# Amino acid replacements in a minibinder against Gem-associated protein 6

The target is Gem (nuclear organelle) associated protein 6 from Saprolegniaceae.

Target sequence: MAAHAVYVAHADLVGAAVVLRQTNMSFLRGALFSLDPENGVAVLLTLDDEATAVQSRAVMGHAIAAIEEDADGGVDIAALRAWVDARGQSKRFELHEAALPALQAFLTSRCIETTMGAENQLLVFGGAATISPPYDAYAISCQNDFVAQRLKGLLHEWEATT

Starting minibinder: SESVEEELERLERQVKEEENNDEFNLTLPLRLAEEGEEAWREAVRTFVRVLRERGVDPELAKGPLITLGEPVGYERAKEIFREAVEESR

The predicted pose of the binder on its target:
């Protein structure tokens, strides 16, 4: 599956307890911490057997067959959310629906117009760049390096103010 | 208790011996980020260098390594990744 297609299909699961099925017929359970829109890399968080330390794995986009919500699969999502909160990274666990209005308000305050594209993508600079759920710096798709750098700077400012 | 140096040695072995190119174990980098900027810098340098030695493009780990490194500062985590890639050439 192409990296962008992985992101578009599954970005709404960031912050949820999931099961990730790999193309090699194996699976992993965890909290979906991030999903990279450019290379499709998924980062999962789990707790060790003692439930005392957080563990992490990244899975390459080409190795992902599907990601599905798995609320009943034994993942202690509340503990993992608390750990993410303690690191100051709560924004990465927000559902895209909750983040979108805040991001649009921020960009409007900087005189940047946005429009909605397909799949909850936010079109910026007349469509020269898109920001997909969960609307962080790794969710930017843009071929122009100057535009991408400017937009990443804006997203960093937004993340710092929240 | 394990020292930062011992954790880095274990990280190097883990990345070097990993035969699976479909996944990266990020638990040690995650722990090293909590031990401070210098520990994080060494973790990223080690990770990137060994990926190169295995013939794996370290850019595949860019997002995860910047994201897990945010406790040292997002801009600093980005700089650390770029420096590690450049050093590994």
């Amino acid at each position: 599956m192409a990296a962008h297609a992985v992101y578009v299909a599954h970005a709404d699961l960031v912050g949820a307890a999931v099961v990730l099925r790999q193309t090699n017929m194996s699976f992993l359970r965890g909290a979906l911490f991030s999903l990279d829109p450019e290379n499709g890399v998924a980062v999962l968080l789990t707790l060790d057997d003692e439930a005392t330390a957080v563990q992490s794995r990244a899975v390459m986009g080409h190795a992902i067959a599907a990601i599905e919500e798995d609320a009943d699969g034994g993942v202690d999502i509340a503990a993992l959310r608390a750990w993410v909160d303690a690191r100051g990274q709560s924004k990465r666990f927000e559902l895209h629906e909750a983040a979108l209005p805040a991001l649009q308000a921020f960009l409007t305050s900087r005189c940047i117009e946005t429009t909605m594209g397909a799949e909850n993508q936010l079109l910026v600079f007349g469509g020269a760049a898109t920001i997909s759920p969960p609307y962080d710096a790794y969710a930017i798709s843009c071929q122009n390096d100057f535009v991408a750098q400017r937009l990443k700077g804006l997203l960093h400012e937004w993340e710092a103010t929240t | 208790s394990e020292s930062v140096e011992e954790e880095l040695e274990r990280l190097e072995r883990q990345v070097k011996e990993e035969e699976n190119n479909d996944e990266f174990n990020l638990t040690l980098p995650l722990r090293l980020a909590e031990e401070g900027e210098e520990a994080w810098r060494e973790a990223v340098r080690t990770f990137v260098r060994v990926l190169r030695e295995r013939g794996v493009d370290p850019e595949l780990a860019k997002g995860p390594l910047i994201t897990l490194g945010e406790p040292v500062g997002y801009e600093r985590a980005k700089e650390i990744f770029r420096e590690a890639v450049e050093e590994s050439r």

All structures and binding effects described here are computed predictions, not laboratory measurements.

Mutant 1 puts arginine in place of Phe24 and isoleucine in place of Val56 in the binder, whose starting sequence is the first parent. Phe24 lies on a strand, pairing its backbone with target Ala58 and touching target Met60; Val56 has no regular contact. Predicted binding is greatly reduced, and the model finds no reliable complex. A charge probably suits this nonpolar patch badly, though Ile56 may contribute.

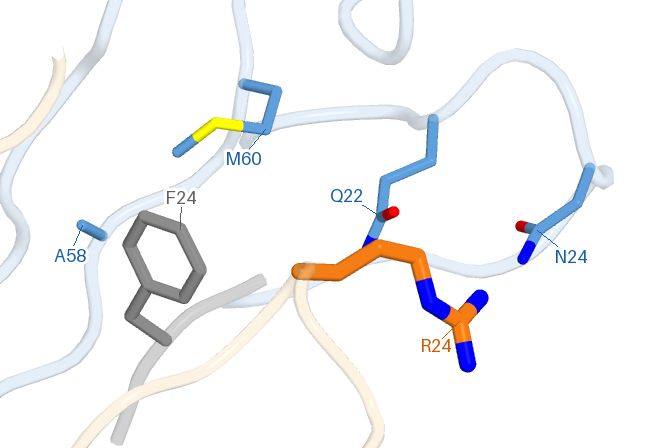
Arginine (orange) in place of Phe24 (gray), overlaid on the parent's pose, with target Gln22, Asn24, Ala58 and Met60 (blue). Only one of the repeated predictions is pictured each time, with dashes for its possible hydrogen bonds; the text counts only contacts that most of the models share.

Mutant 2 has valine in place of Phe24, tyrosine in place of Leu30 and aspartate in place of Glu34. On the binder's second helix, Leu30 rests against target Trp83 and Glu34 forms a salt bridge with target Arg87. The modelled interface deteriorates sharply, leaving no dependable placement. Valine may be too small or tyrosine too bulky.

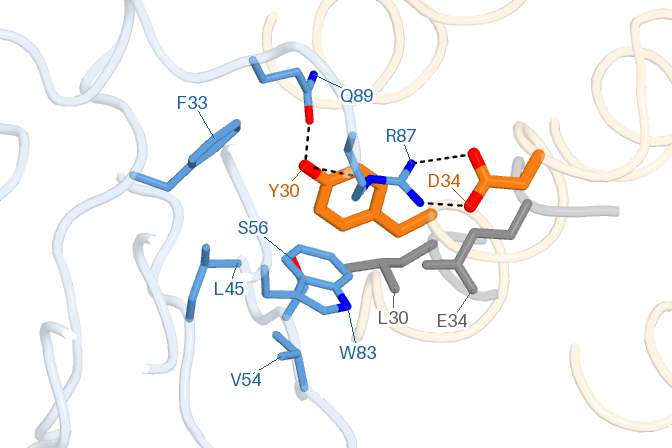
Tyrosine and aspartate in place of Leu30 and Glu34, near target Trp83 and Arg87.

Mutant 3 carries leucine in place of Gly63 and alanine in place of Pro64, both in the fourth helix. Gly63 grazes target Asp36, while Pro64 contacts target Val41 and Val43. This is a better predicted binder and becomes the parent. Leu63 reaches target Asp36 and Tyr138, Ala64 just brushes Val43, and binder Leu60 meets target Asn39. Leucine may fill empty space, and both replacements may steady the helix.

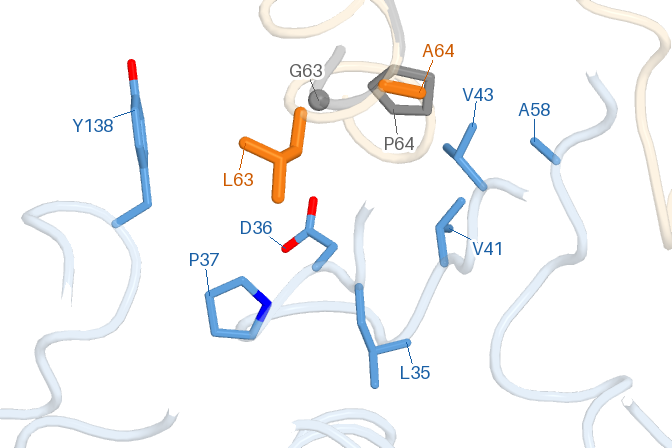
Leucine and alanine in place of Gly63 and Pro64, with target Asp36, Val41, Val43 and Tyr138.

Mutant 4 uses glycine in place of Glu34 and aspartate in place of Pro71, changing two partners of target Arg87. The pair is expected to hurt considerably. Asp71 forms its own salt bridge with Arg87, but Gly34 loses contact and binder Glu70 loses its hydrogen bond to target Gln89. The relocated bridge apparently cannot compensate, and glycine may also loosen the helix.

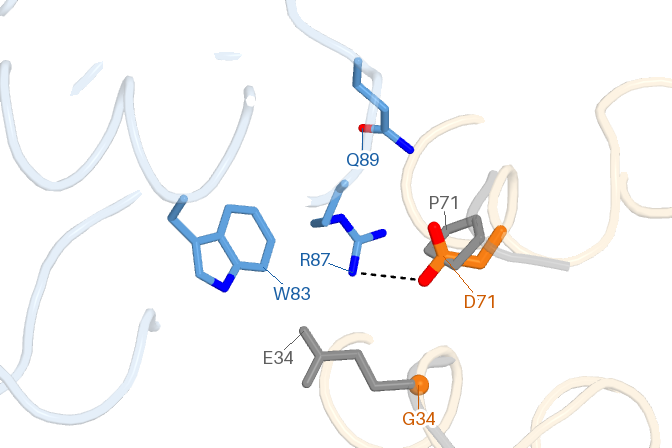
Aspartate and glycine in place of Pro71 and Glu34, with target Trp83, Arg87 and Gln89.

Mutant 5 brings glycine in place of Leu26, alanine in place of Glu59 and glutamate in place of Leu63. Leu26 pairs its backbone with target Ser56 and covers target Val43, Arg57 and Ala58. Glu59 skims target Asn39, and Leu63 touches target Asp36 and Tyr138. The mutant is predicted to bind far worse, with no convincing complex. Losing the Leu26 side chain and putting an acid beside Asp36 are both plausible causes.

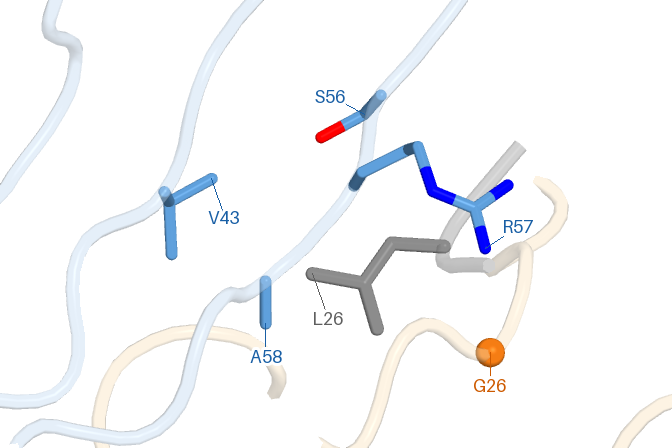
Glycine in place of Leu26, overlaid on the parent's pose, with target Val43, Ser56, Arg57 and Ala58.

Mutant 6 has asparagine in place of Asp22, glutamine in place of Glu34 and glutamate in place of Pro71. Asp22, in a loop, hydrogen-bonds to target His62 and the Met60 backbone and touches target Ala63; the other two meet target Arg87. Predicted binding is reduced. Asn22 keeps those contacts and Glu71 still touches Arg87, but neutral Gln34 cannot form the salt bridge, which may explain the decline.

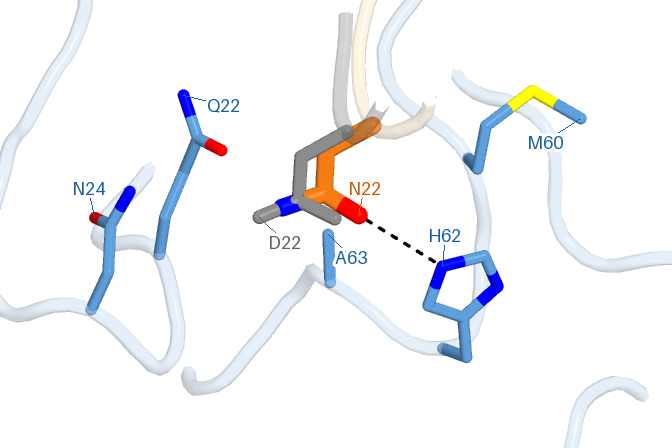
Asparagine in place of Asp22, with target Met60, His62 and Ala63.

Mutant 7 puts tyrosine in place of Asp22, phenylalanine in place of Ala61 and methionine in place of Thr67. Asp22 bonds to target Met60 and His62, Ala61 has no regular partner, and Thr67 touches target Arg92 while its backbone bonds to target Gln89. The modelled interface improves, making this the parent. Both backbone bonds survive. Tyr22 leans on His62, Phe61 reaches Met60, and Met67 lies against target Phe33 and Ser34. Extra nonpolar contact probably helps, though no single replacement can be credited.

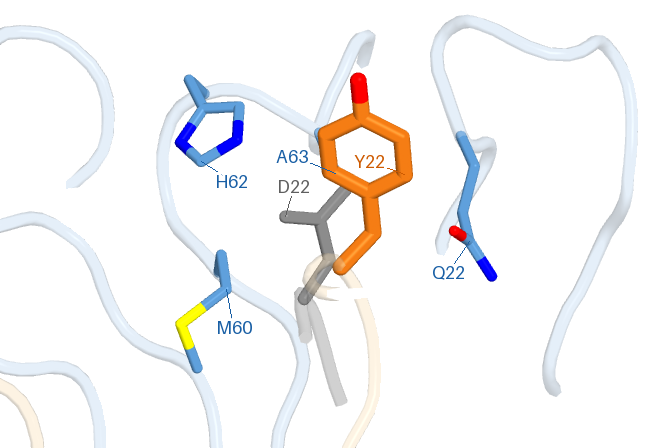
Tyrosine in place of Asp22, with target Gln22, Met60, His62 and Ala63.

Mutant 8 carries methionine in place of Phe24, which touches target Met60, and aspartate in place of Glu34, the partner of target Arg87. Predicted binding is essentially unchanged, so the parent stays. Met24 loses Met60 but keeps the backbone pairing with target Ala58, and Asp34 retains the salt bridge. The shorter acid appears adequate, pointing to the other replacements in mutant 2.

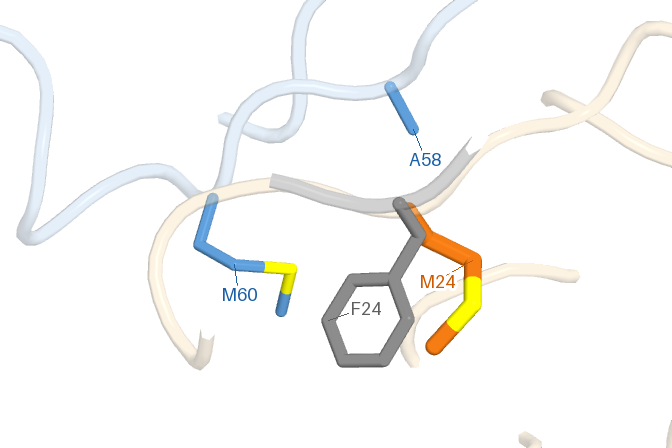
Methionine in place of Phe24, with target Ala58 and Met60.

Mutant 9 introduces leucine in place of Ala64, which just reaches target Val43, and glutamine in place of Glu70, which rests on target Gln89. It is a much poorer predicted binder. Leu64 contacts Val43 more fully, but Gln70 only grazes target Lys91, and binder Leu68 leaves target Phe33. Leucine may wedge the helix away, or the lost charge may matter.

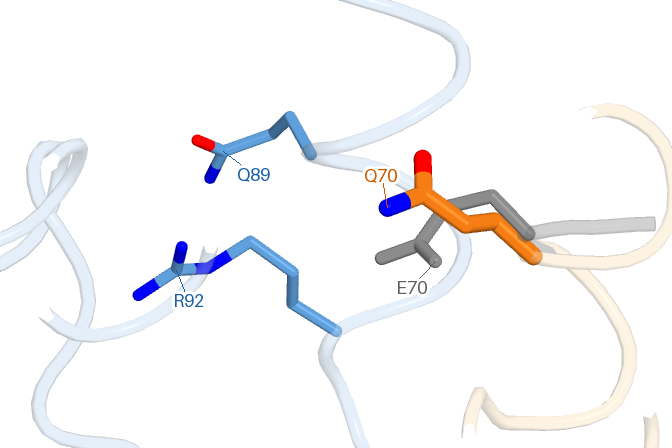
Glutamine in place of Glu70, with target Gln89 and Arg92.

Mutant 10 has isoleucine in place of Phe24, beside target Ala58 and Met60, and aspartate in place of Glu75, which has no lasting target contact. It is predicted to bind about as well as the parent. Ile24 keeps the backbone pairing without touching Met60, and Asp75 stays clear of the target. An aromatic ring seems optional at position 24.

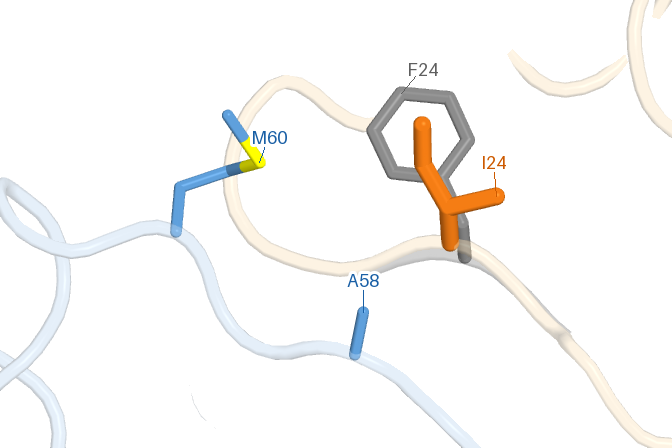
Isoleucine in place of Phe24, with target Ala58 and Met60.

Mutant 11 uses glutamine in place of Glu23 and threonine in place of Leu63. Glu23, on the strand, hydrogen-bonds to target Gln22 and forms a salt bridge with target Arg57; Leu63 touches target Ser34 and Asp36. The modelled interface is comparable, and the parent is kept. Gln23 hydrogen-bonds to both former partners, and Thr63 to Asp36. These bonds may make up for the lost charge and bulk.

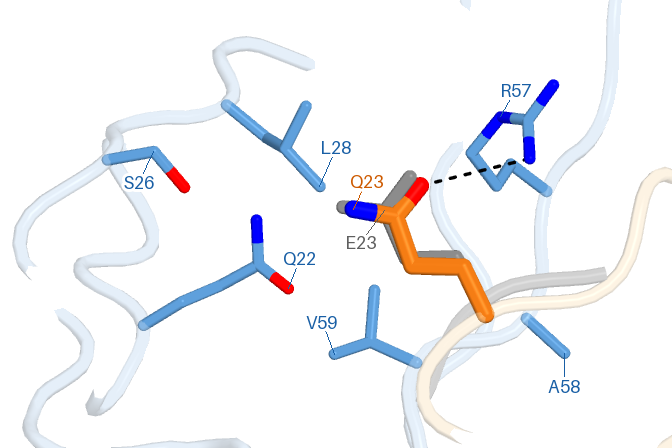
Glutamine in place of Glu23, with target Gln22 and Arg57.

Mutant 12 combines isoleucine in place of Thr27, valine in place of Ala64 and phenylalanine in place of Tyr74. Thr27 touches target Gln55 and bonds to the target Ser56 backbone through both its own backbone and its hydroxyl. Ala64 is near target Val43, and Tyr74 meets target Tyr138. Predicted binding falls steeply, with no trustworthy arrangement found. Isoleucine lacks the hydroxyl, and valine may crowd position 64, as suspected in mutant 9.

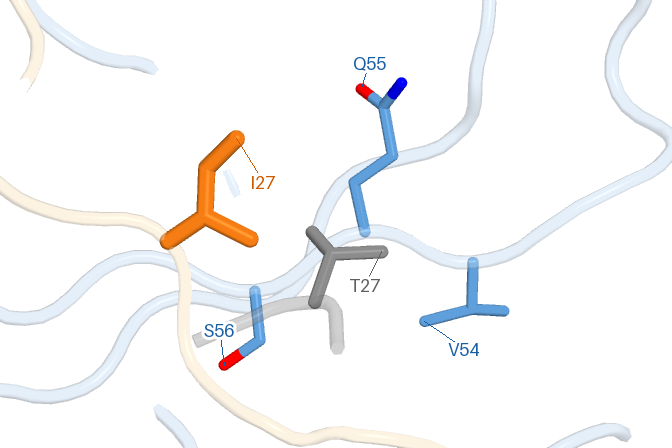
Isoleucine in place of Thr27, overlaid on the parent's pose, with target Val54, Gln55 and Ser56.

Mutant 13 puts histidine in place of Thr27, tryptophan in place of Glu34 and glutamate in place of Leu68. The old side chains engage target Ser56, Arg87 and Phe33, respectively. These replacements are expected to hurt. The binder shifts: His27 bonds to the target Val54 backbone, Trp34 touches Arg87, and Glu68 trades Phe33 for a bond to Ser56. The new contacts seem not to repay the lost salt bridge and nonpolar contact.

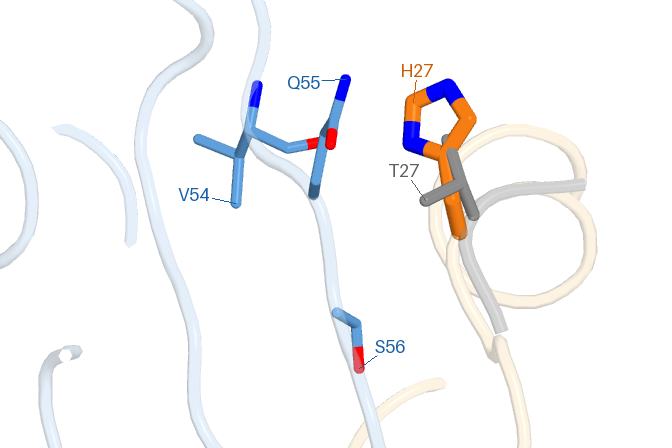
Histidine in place of Thr27, with target Val54, Gln55 and Ser56.

Mutant 14 has aspartate in place of both Tyr22 and Asn25, and glutamate in place of Arg49. Tyr22 lies against target His62 and Ala63, Asn25 skims target Ser56 and Arg57, and Arg49 has no regular contact. Predicted binding is about the same, so none is kept. Asp22 regains its bond to His62, and Asp25 forms a salt bridge with Arg57. Either tyrosine contributes little or the new bridge offsets its loss.

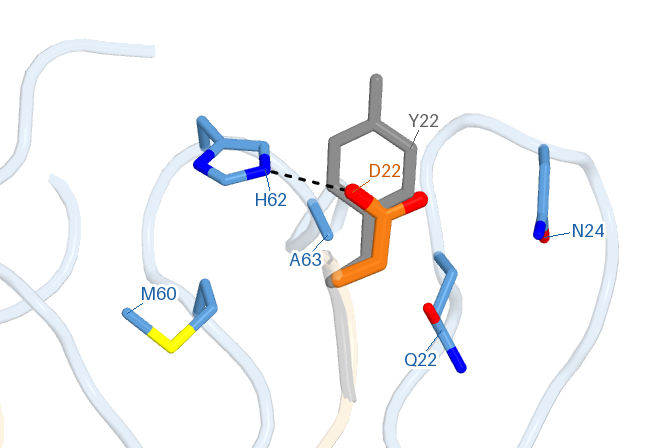
Aspartate in place of Tyr22, with target Met60, His62 and Ala63.

Mutant 15 carries glutamate in place of Tyr22, tryptophan in place of Glu34 and glycine in place of Leu63, whose target partners include His62, Arg87 and Asp36, respectively. It is a poorer predicted binder. Glu22 preserves tyrosine's contacts, but the binder moves, Trp34 turns to target Val84 and Lys91, and Gly63 offers only a backbone bond to Asp36. Losing the salt bridge and the leucine could both contribute.

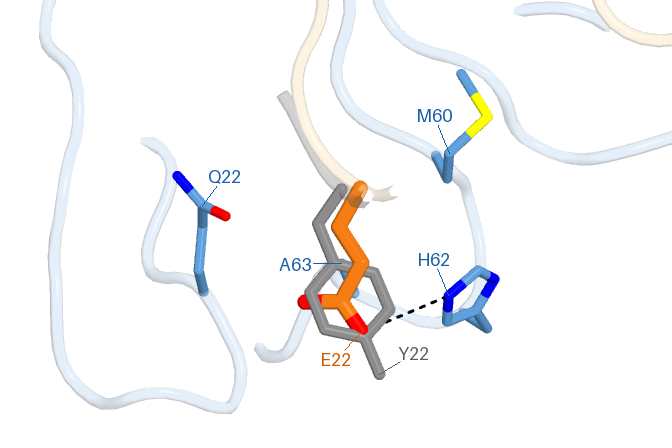
Glutamate in place of Tyr22, with target Met60, His62 and Ala63.

Mutant 16 brings aspartate in place of Phe24, next to target Met60, and phenylalanine in place of Leu30, next to target Trp83. The modelled interface deteriorates severely, and the binder cannot be reliably positioned. This echoes both the charge at position 24 in mutant 1 and the ring at position 30 in mutant 2; either may be responsible.

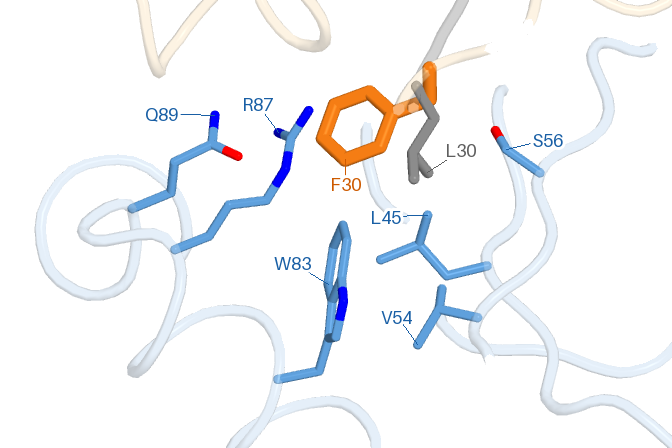
Phenylalanine in place of Leu30, overlaid on the parent's pose, with target Leu45, Val54, Trp83 and Arg87.

Mutant 17 uses arginine in place of Glu34, the partner of target Arg87, and tyrosine in place of Phe61, which touches target Met60. It is predicted to bind much worse. The binder shifts, with Arg34 meeting target Trp83 and Val84, Tyr61 moving to target Ala58, and binder Phe24 leaving Met60. Repulsion from Arg87 is a likely cause, though the added hydroxyl may also disturb the nonpolar patch.

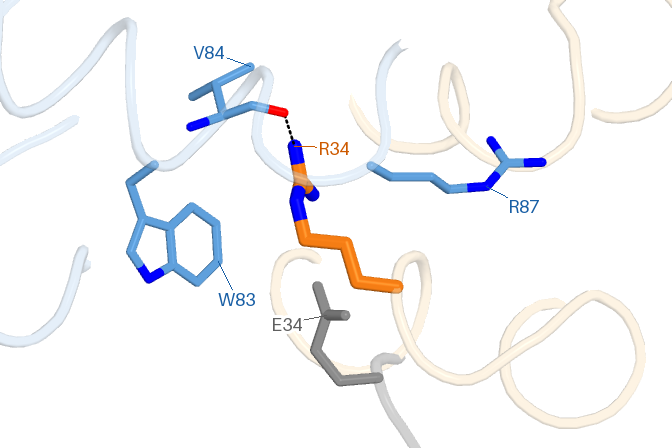
Arginine in place of Glu34, with target Trp83, Val84 and Arg87.

Mutant 18 has leucine in place of Phe24, which contacts target Ala58 and Met60, and lysine in place of Glu34, which bridges to target Arg87. Predicted binding is reduced. Leu24 keeps only the backbone pairing, and Lys34 just brushes target Trp83. Since methionine and isoleucine are tolerated at position 24, the reversed charge is the likelier cause.

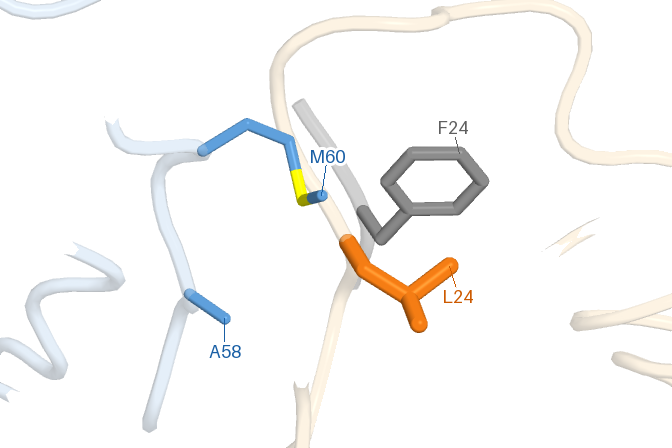
Leucine in place of Phe24, with target Ala58 and Met60.

Mutant 7 is the best design overall and a far better predicted binder than the start. Its confidently modelled interface includes Leu63 and Ala64 from mutant 3, plus Tyr22, Phe61 and Met67.

Final sequence: SESVEEELERLERQVKEEENNYEFNLTLPLRLAEEGEEAWREAVRTFVRVLRERGVDPELFKLALIMLGEPVGYERAKEIFREAVEESR

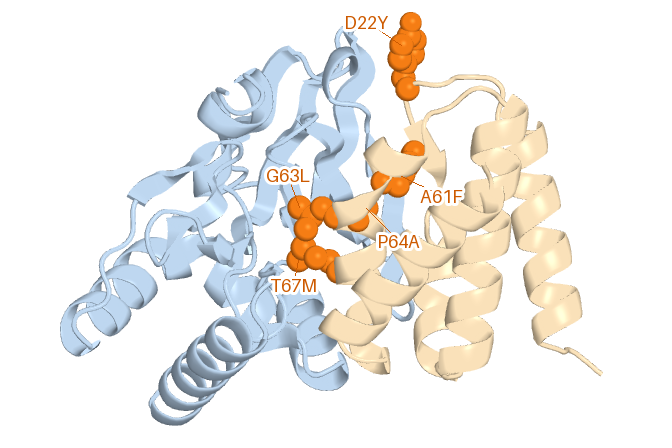
The final complex, with the target pale blue, the binder pale orange and side chains differing from the start as orange spheres.

The predictions favor a binder whose residues 22 to 27 pair their backbone with target Ser56, Ala58 and Met60. Along this stretch, they favor a sizeable nonpolar side chain at 24, leucine at 26 and threonine at 27, while position 22 accepts tyrosine or aspartate and position 23 glutamate or glutamine. On the second helix, they favor leucine at 30 against target Trp83 and an acid at 34 facing target Arg87; every mutant lacking that acid is a poorer predicted binder.

On the fourth helix, the preferred set is Phe61 against target Met60, leucine or threonine at 63 beside target Asp36, a small residue at 64, and Met67 and Leu68 over target Phe33, with Glu70 and Pro71 retained. The predictions argue against charge at 24, glycine at 26, aromatic rings at 30, positive charge at 34 and bulk at 64. Because every mutant combines replacements, these preferences for single positions remain inferences.